Interviewer: The target is a DUF7691 family protein from Dactylosporangium: MGERVLSYAIMPYKVRLDALNDVLALRDEVLFAWVSDHCRADLTEHDKWFETARPAADYLADLMLGRPDVDEDVHLYGYCVKTLCELWGVPLENEGWWGMRYGWFSTVSSTVAQAGVTYDFTSLIFGGPGVDVPDPGDFPAMGHITRDTVQSHLDRLNGVDRAAIGDRQVVEAVDQVRSWLQQCRQEDMDLVCFYH

The starting minibinder has 89 residues: DRLLTYKTRAVIRAYIQQVLDKAVRENPSATLEELLEILEANARDIYRGVKAAVAGEVDGNFTFDEFYENFLVLANLGARRVIKEAAAQ

In silico complex, binder last:
């Protein structure tokens, strides 16, 4: 019996979702060729990790060129959206949400609730990435917070009585989400998160 | 720290869907929380069924803990889809 440590991460990005969706709506073959070439390393990594019959670049083409969705390996659409966030967004620091088990969401939420604030941290990774992709029912889990609602999320998290939290790792996790939201507010950007 | 293979995750999703289909038939007004509670109550049975169904696969030696991490995410995705579809009616 091998020793395995289950560890996943939130991969958060600040990005303008309206700009991203506008680009996808162009159906620009020249832009697709450029993106495919520029992001070759990411696309190759997706091919390597997932060992799918259909290349990740074909899923990217479906998104960027408006091709019909396929019904196999639908999870690759989500990873392609993540690649586009890498290209046109900015990845954020995630140390407080890296190398974690899913139960960490519950631990942080319940601790924050005891400190006076109800906040469902799983909302960061569910509900979709703000880009219209087929629902894979599978990893990556994807969520977003729109730039119009960033301040309301910040206001709720700012209400946390940090002095009432004894677990330093929970304080750091909360502070990190606050930092993501503050950066998105400062730059008028959306927060888009992937969990895998 | 690993995703189970796509084939194994597909089997997990199929078992999750069976539980959700039954839960919705018995309570068409079930909330997300109620669906997740039902899925949690079935996690061990689902684990055993999945384990048996994929015993010959490359990742068929997974533990309950490895299964459970995948299960929690897939269960959430499945239950949320059911709620969203019901709300669209």
């Amino acid at each position: 019996m091998g020793e395995r440590v289950l560890s996943y991460a939130i991969m958060p990005y600040k990005v303008r979702l309206d700009a991203l969706n506008d680009v996808l709506a162009l159906r620009d073959e020249v832009l697709f060729a450029w993106v495919s070439d520029h992001c070759r390393a990411d696309l190759t990594e997706h091919d390597k990790w997932f060992e799918t019959a259909r290349p990740a670049a074909d899923y990217l083409a479906d998104l960027m060129l408006g091709r019909p969705d396929v019904d196999e390996d639908v999870h690759l659409y989500g990873y392609c959206v993540k690649t586009l966030c890498e290209l046109w967004g900015v990845p954020l620091e995630n140390e407080g949400w890296w190398g974690m088990r899913y139960g960490w969401f519950s631990t942080v939420s319940s601790t924050v609730a005891q400190a006076g604030v109800t906040y469902d941290f799983t909302s960061l990774i569910f509900g979709g990435p703000g880009v219209d992709v087929p629902d894979p029912g599978d990893f990556p889990a994807m969520g977003h917070i729109t730039r119009d609602t960033v301040q309301s999320h910040l206001d709720r998290l700012n209400g946390v009585d940090r002095a009432a939290i004894g677990d330093r790792q929970v304080v750091e996790a909360v502070d990190q989400v606050r930092s993501w939201l503050q950066q998105c507010r400062q730059e008028d950007m959306d927060l888009v998160c992937f969990y895998h | 720290d690993r995703l189970l293979t796509y084939k194994t995750r597909a089997v997990i999703r199929a078992y999750i869907q069976q539980v959700l289909d039954k839960a919705v038939r018995e309570n068409p007004s079930a909330t997300l929380e109620e669906l997740l509670e039902i899925l949690e109550a079935n996690a061990r049975d689902i684990y055993r069924g999945v384990k048996a169904a994929v015993a010959g696969e490359v990742d068929g030696n997974f533990t309950f803990d490895e299964f459970y991490e995948n299960f929690l995410v897939l269960a959430n995705l499945g239950a949320r889809r059911v709620i969203k579809e019901a709300a669209a009616q």

Where does it sit?

Designer: Its opening loop and first and third helices meet a site combining target aromatics Tyr8, Tyr102, Phe126 and Phe139 with acidic Asp135 and Asp138. All structures and binding outcomes here are computed, not measured.

Interviewer: Would p.Leu3Val + p.Arg80Phe make a stronger or weaker candidate?

Designer: Much weaker, by prediction. The shorter Val3 trades target Tyr8 and Phe139 for Leu6, and hydrogen bonds to target Tyr8 and Tyr102 disappear. Binder position 80 still meets target Phe126. Neither swap can be blamed alone.

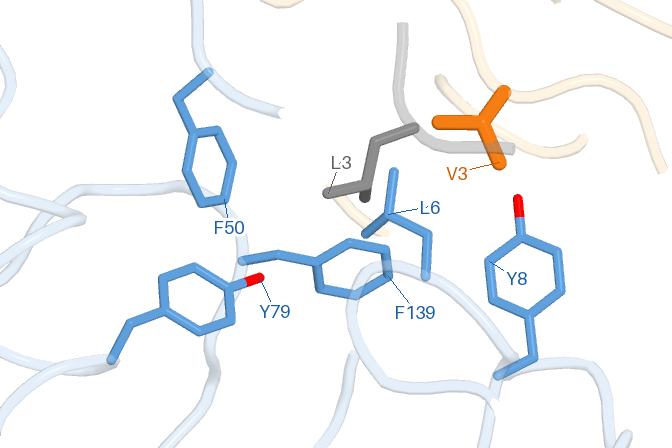
The p.Leu3Val swap, old side chain gray and new orange, with target Leu6, Tyr8 and Phe139 in blue. These views use one predicted model apiece and draw its polar contacts as dashes; the text goes by what most predictions agree on, which may be fewer bonds.

Interviewer: Would p.Arg80Ala disrupt binding?

Designer: Yes, predicted binding suffers. Alanine cannot reach from helix 3 to target Phe126 as arginine does, and binder Asn76 loses its hydrogen bond to target Tyr102.

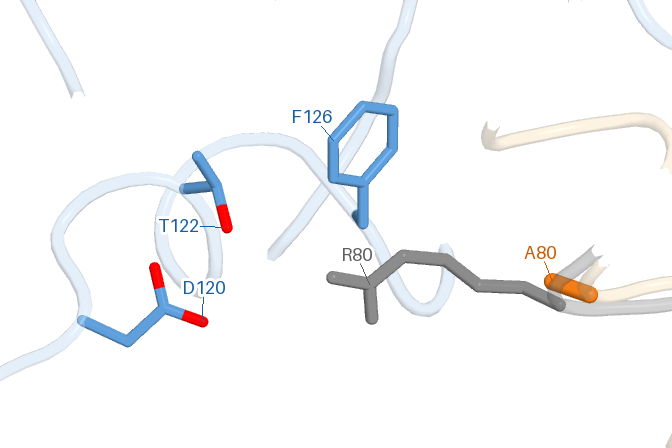
The p.Arg80Ala swap with target Asp120, Thr122 and Phe126.

Interviewer: Where does p.Asp1Phe + p.Leu77Tyr stand?

Designer: Behind the current lead in predicted binding. Binder Phe1 leaves target Leu6 for Val5, Tyr8 and Arg101, while binder Tyr77 adds hydrogen bonds to the target backbone at Asp138 and Pro140. These gains don't explain the decline.

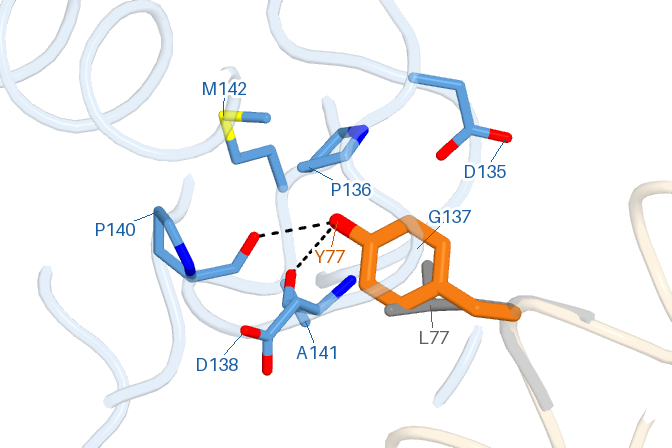
The p.Leu77Tyr swap with target Asp135, Asp138 and Pro140.

Interviewer: Would you expect p.Leu74Ala to destabilise the complex?

Designer: Yes, that is the prediction. This helix 3 leucine rests against target Asp138, whereas alanine only grazes Gly137. Contacts with target Tyr8 and Phe139 also drop away, suggesting that bulk here helps seat the binder.

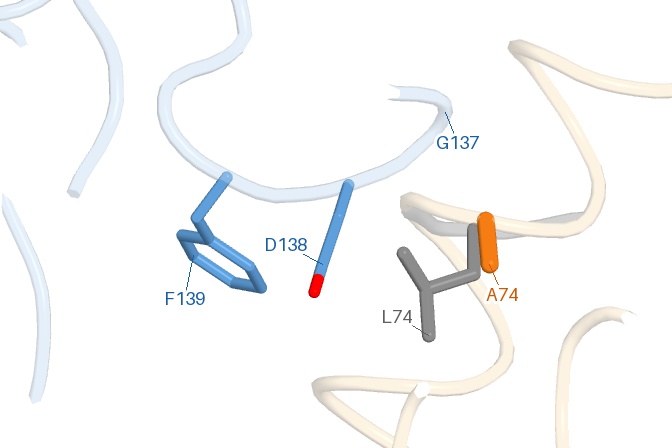
The p.Leu74Ala swap with target Gly137, Asp138 and Phe139.

Interviewer: Is p.Thr5Met stronger or weaker?

Designer: Stronger, as modelled, and it becomes the current lead. Neither side chain at this loop position steadily touches the target, so contacts leave the gain unexplained.

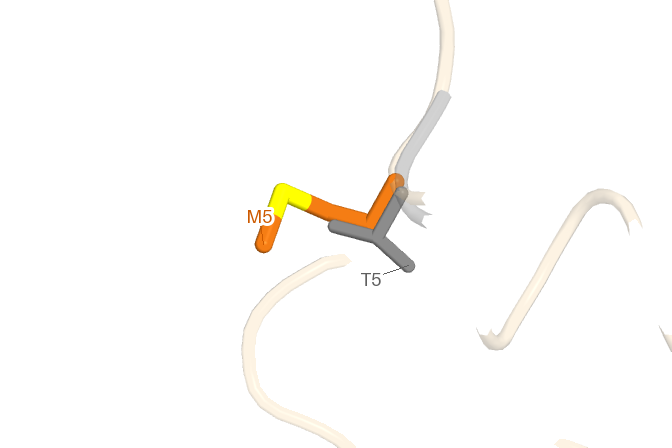
The p.Thr5Met swap, with no target residue close enough to draw.

Interviewer: Would p.Leu72Ile disrupt binding?

Designer: No, it enhances predicted binding and is kept. Both isomers lie against target Tyr102, but the binder shifts, gaining target Trp49, Phe50 and Glu51 while losing some Phe139 packing and a salt bridge to Asp138. Isoleucine branches nearer the backbone, which may reseat helix 3.

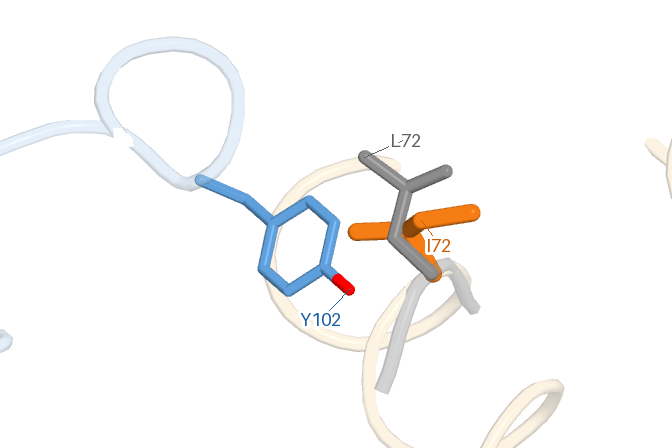
The p.Leu72Ile swap beside target Tyr102.

Interviewer: How does p.Asn76Leu compare with the current lead?

Designer: It is predicted to fall far behind. In the lead, Asn76 on helix 3 touches target Phe126. Leucine removes its polar amide, but the variant cannot be placed reliably, so the cause is uncertain.

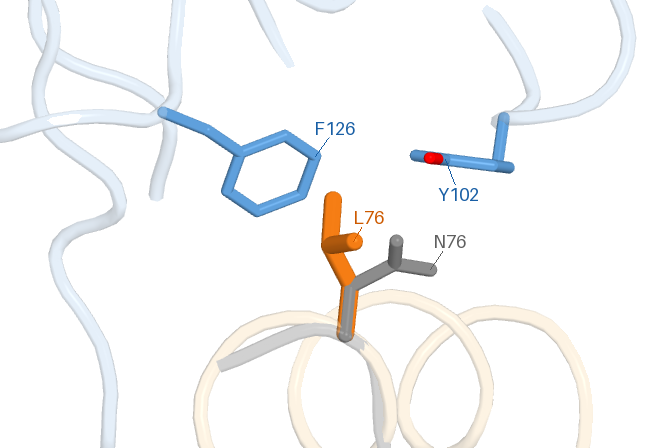
The p.Asn76Leu variant laid onto the earlier pose, with target Tyr102 and Phe126.

Interviewer: Would p.Ala41Gly + p.Ile72Leu destabilise the complex?

Designer: Yes, the modelled complex is less stable. Binder Leu72 still meets target Tyr102, but the contacts with Trp49, Phe50 and Glu51 go. Binder position 41 has no steady target contact, though glycine could loosen helix 2. Either swap may contribute.

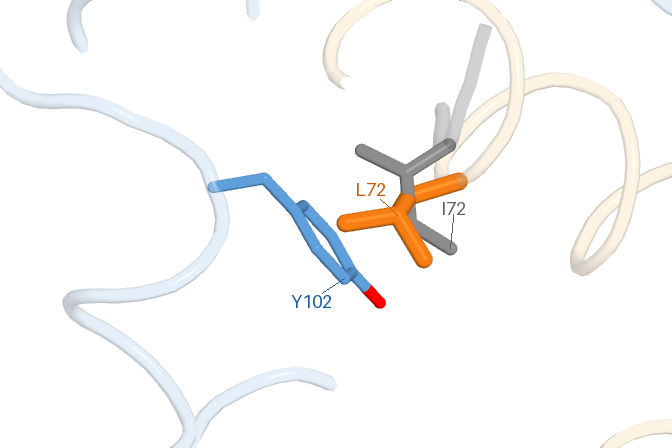
The p.Ile72Leu swap beside target Tyr102.

Interviewer: Stronger or weaker with p.Val58Pro + p.Gly78Leu?

Designer: Stronger, the prediction says, and both carry forward. Binder Pro58 sits in a loop without steady target contact, and Leu78 only brushes target Gly137, as glycine does. The opening loop leaves target Trp49 and Glu51, regains contacts with Tyr8 and Phe139, and forms a salt bridge to Arg101. Proline might stiffen its loop and leucine steady helix 3, but their effects aren't separated.

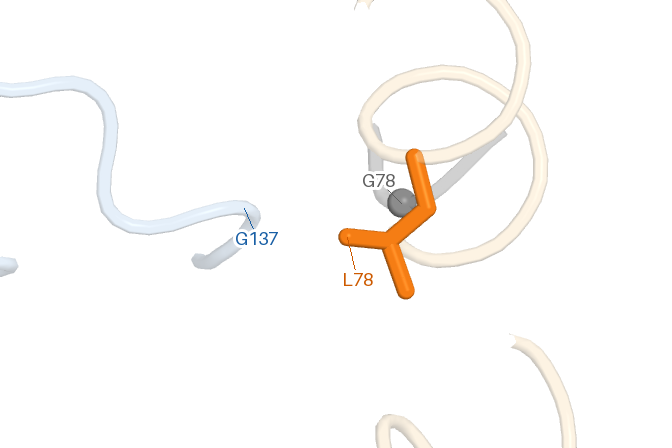
The p.Gly78Leu swap near target Gly137.

Interviewer: Does p.Arg9Glu disturb binding?

Designer: Yes, computed binding weakens. Arg9, on the binder's first helix, lies against target Phe139 and pairs with Asp138. Glutamate puts a negative charge beside that aspartate, probably turning attraction into repulsion.

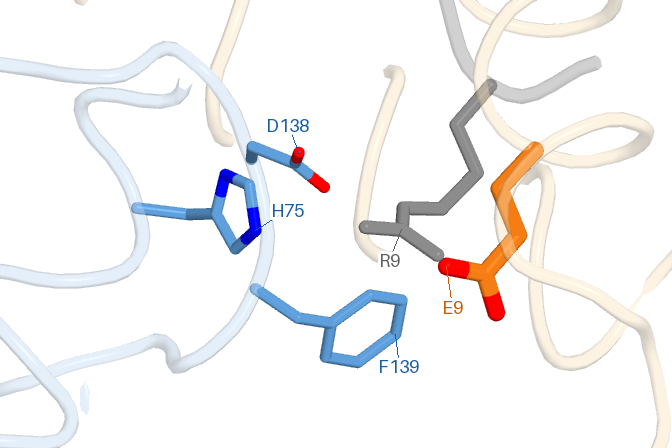
The p.Arg9Glu swap with target His75, Asp138 and Phe139.

Interviewer: Where does p.Arg2Gln + p.Arg13Phe stand?

Designer: Far behind the current lead, by prediction. Binder position 2 loses its backbone hydrogen bond to target Tyr8. Phe13, on helix 1, still touches target Gly137 and Asp138 but is uncharged, and binder Arg9 lets go of Asp138 too. Lost charge pairing is a plausible cause, though neither swap is isolated.

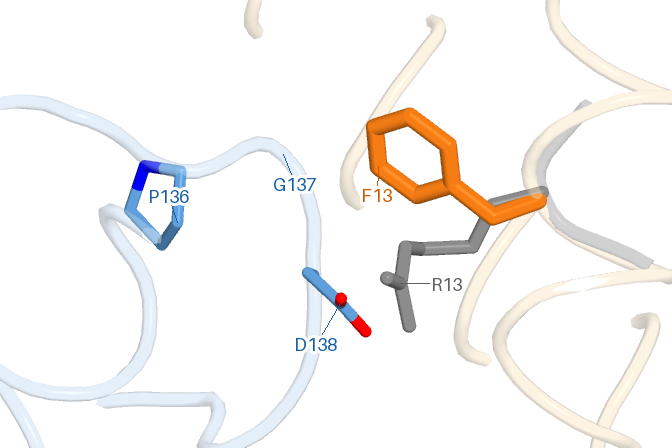
The p.Arg13Phe swap, old binder laid onto the new pose, with target Pro136, Gly137 and Asp138.

Interviewer: Would you expect p.Leu74Tyr to destabilise the complex?

Designer: No, predicted stability stays about the same, so leucine remains. Tyrosine keeps the packing against target Asp138 and Phe139 and adds a hydrogen bond to Asp138, while contacts elsewhere come and go. That fits a need for bulk here.

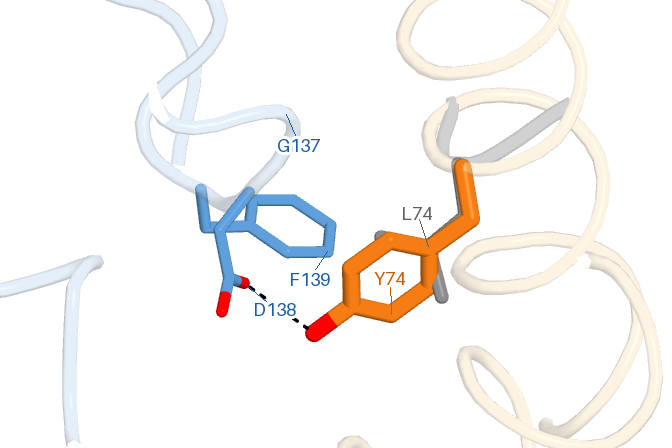
The p.Leu74Tyr swap with target Gly137, Asp138 and Phe139.

Interviewer: Is p.Asp1Gly + p.Ile72Leu a stronger or weaker candidate?

Designer: Weaker, as modelled. Glycine gives up the binder's N-terminal salt bridge to target Arg101, while binder Leu72 stays against target Tyr102. Since leucine already trails isoleucine there, the bridge's own worth is unclear.

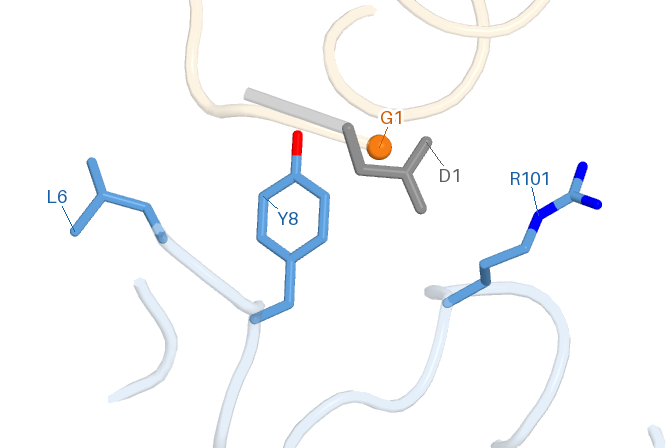
The p.Asp1Gly swap with target Leu6, Tyr8 and Arg101.

Interviewer: Would p.Ile72Glu disrupt binding?

Designer: Yes, binding is expected to weaken. Glutamate still touches target Tyr102, but the pose moves, and target Arg101 pairs with binder Asp65 and Glu69 instead of Asp1. A charged group probably suits that aromatic ring less well.

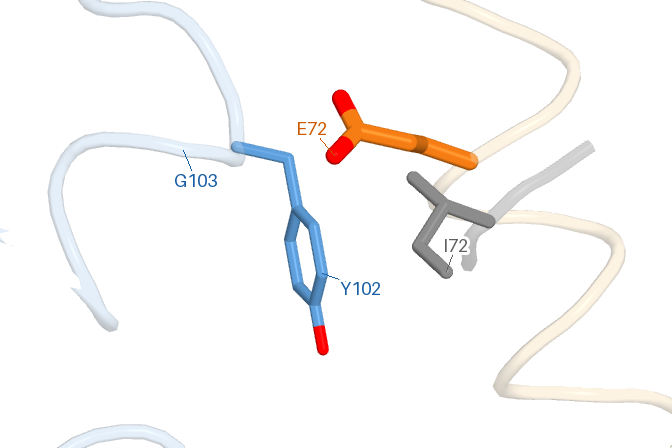
The p.Ile72Glu swap with target Tyr102 and Gly103.

Interviewer: Where does p.Glu69Asn stand against the current lead?

Designer: About level in predicted binding, so glutamate stays. Both side chains reach from helix 3 to target Tyr8 and Arg101 and hydrogen-bond to the Tyr102 backbone, and asparagine adds a bond to target Tyr195. The charge seems dispensable.

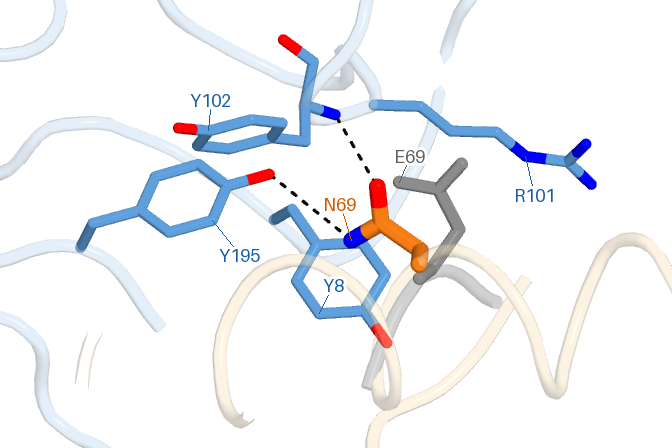
The p.Glu69Asn swap with target Tyr8, Arg101, Tyr102 and Tyr195.

Interviewer: Which design is best overall?

Designer: The one carrying p.Thr5Met + p.Val58Pro + p.Leu72Ile + p.Gly78Leu, predicted to bind far better than the start, with a confidently modelled interface: DRLLMYKTRAVIRAYIQQVLDKAVRENPSATLEELLEILEANARDIYRGVKAAVAGEPDGNFTFDEFYENFIVLANLLARRVIKEAAAQ

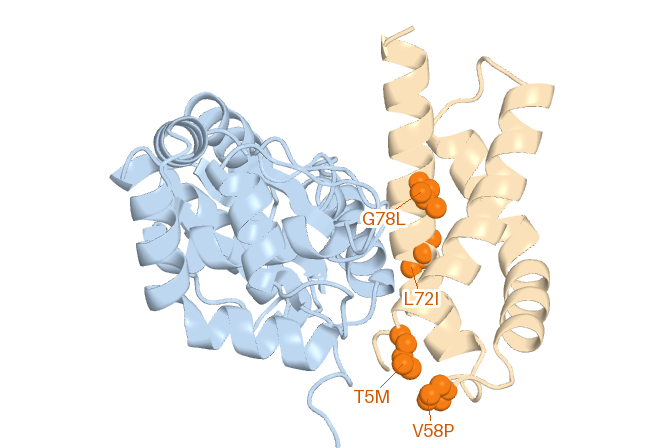
The final complex, target pale blue and binder pale orange, with changed side chains as orange spheres.

Interviewer: What does this target want from a binder?

Designer: The predictions favor arginines at binder positions 9 and 13, facing target Asp138, and a largely hydrophobic face on helix 3. There, binder Ile72 and Val73 meet target Tyr102, binder Leu77 and the long Arg80 meet target Phe126, and leucine or tyrosine at 74 covers target Asp138 and Phe139.

Polar binder residues complete that face: Asn70 bonds to target Tyr8, while Asn76 and either glutamate or asparagine at 69 bond to target Tyr102. Beyond the main contacts, the predictions favor binder Met5 and the Pro58 and Leu78 pair.

They disfavor glutamate at binder position 9 or 72, alanine at 74 or 80, and leucine at 76. Extra contacts alone don't ensure better predicted binding.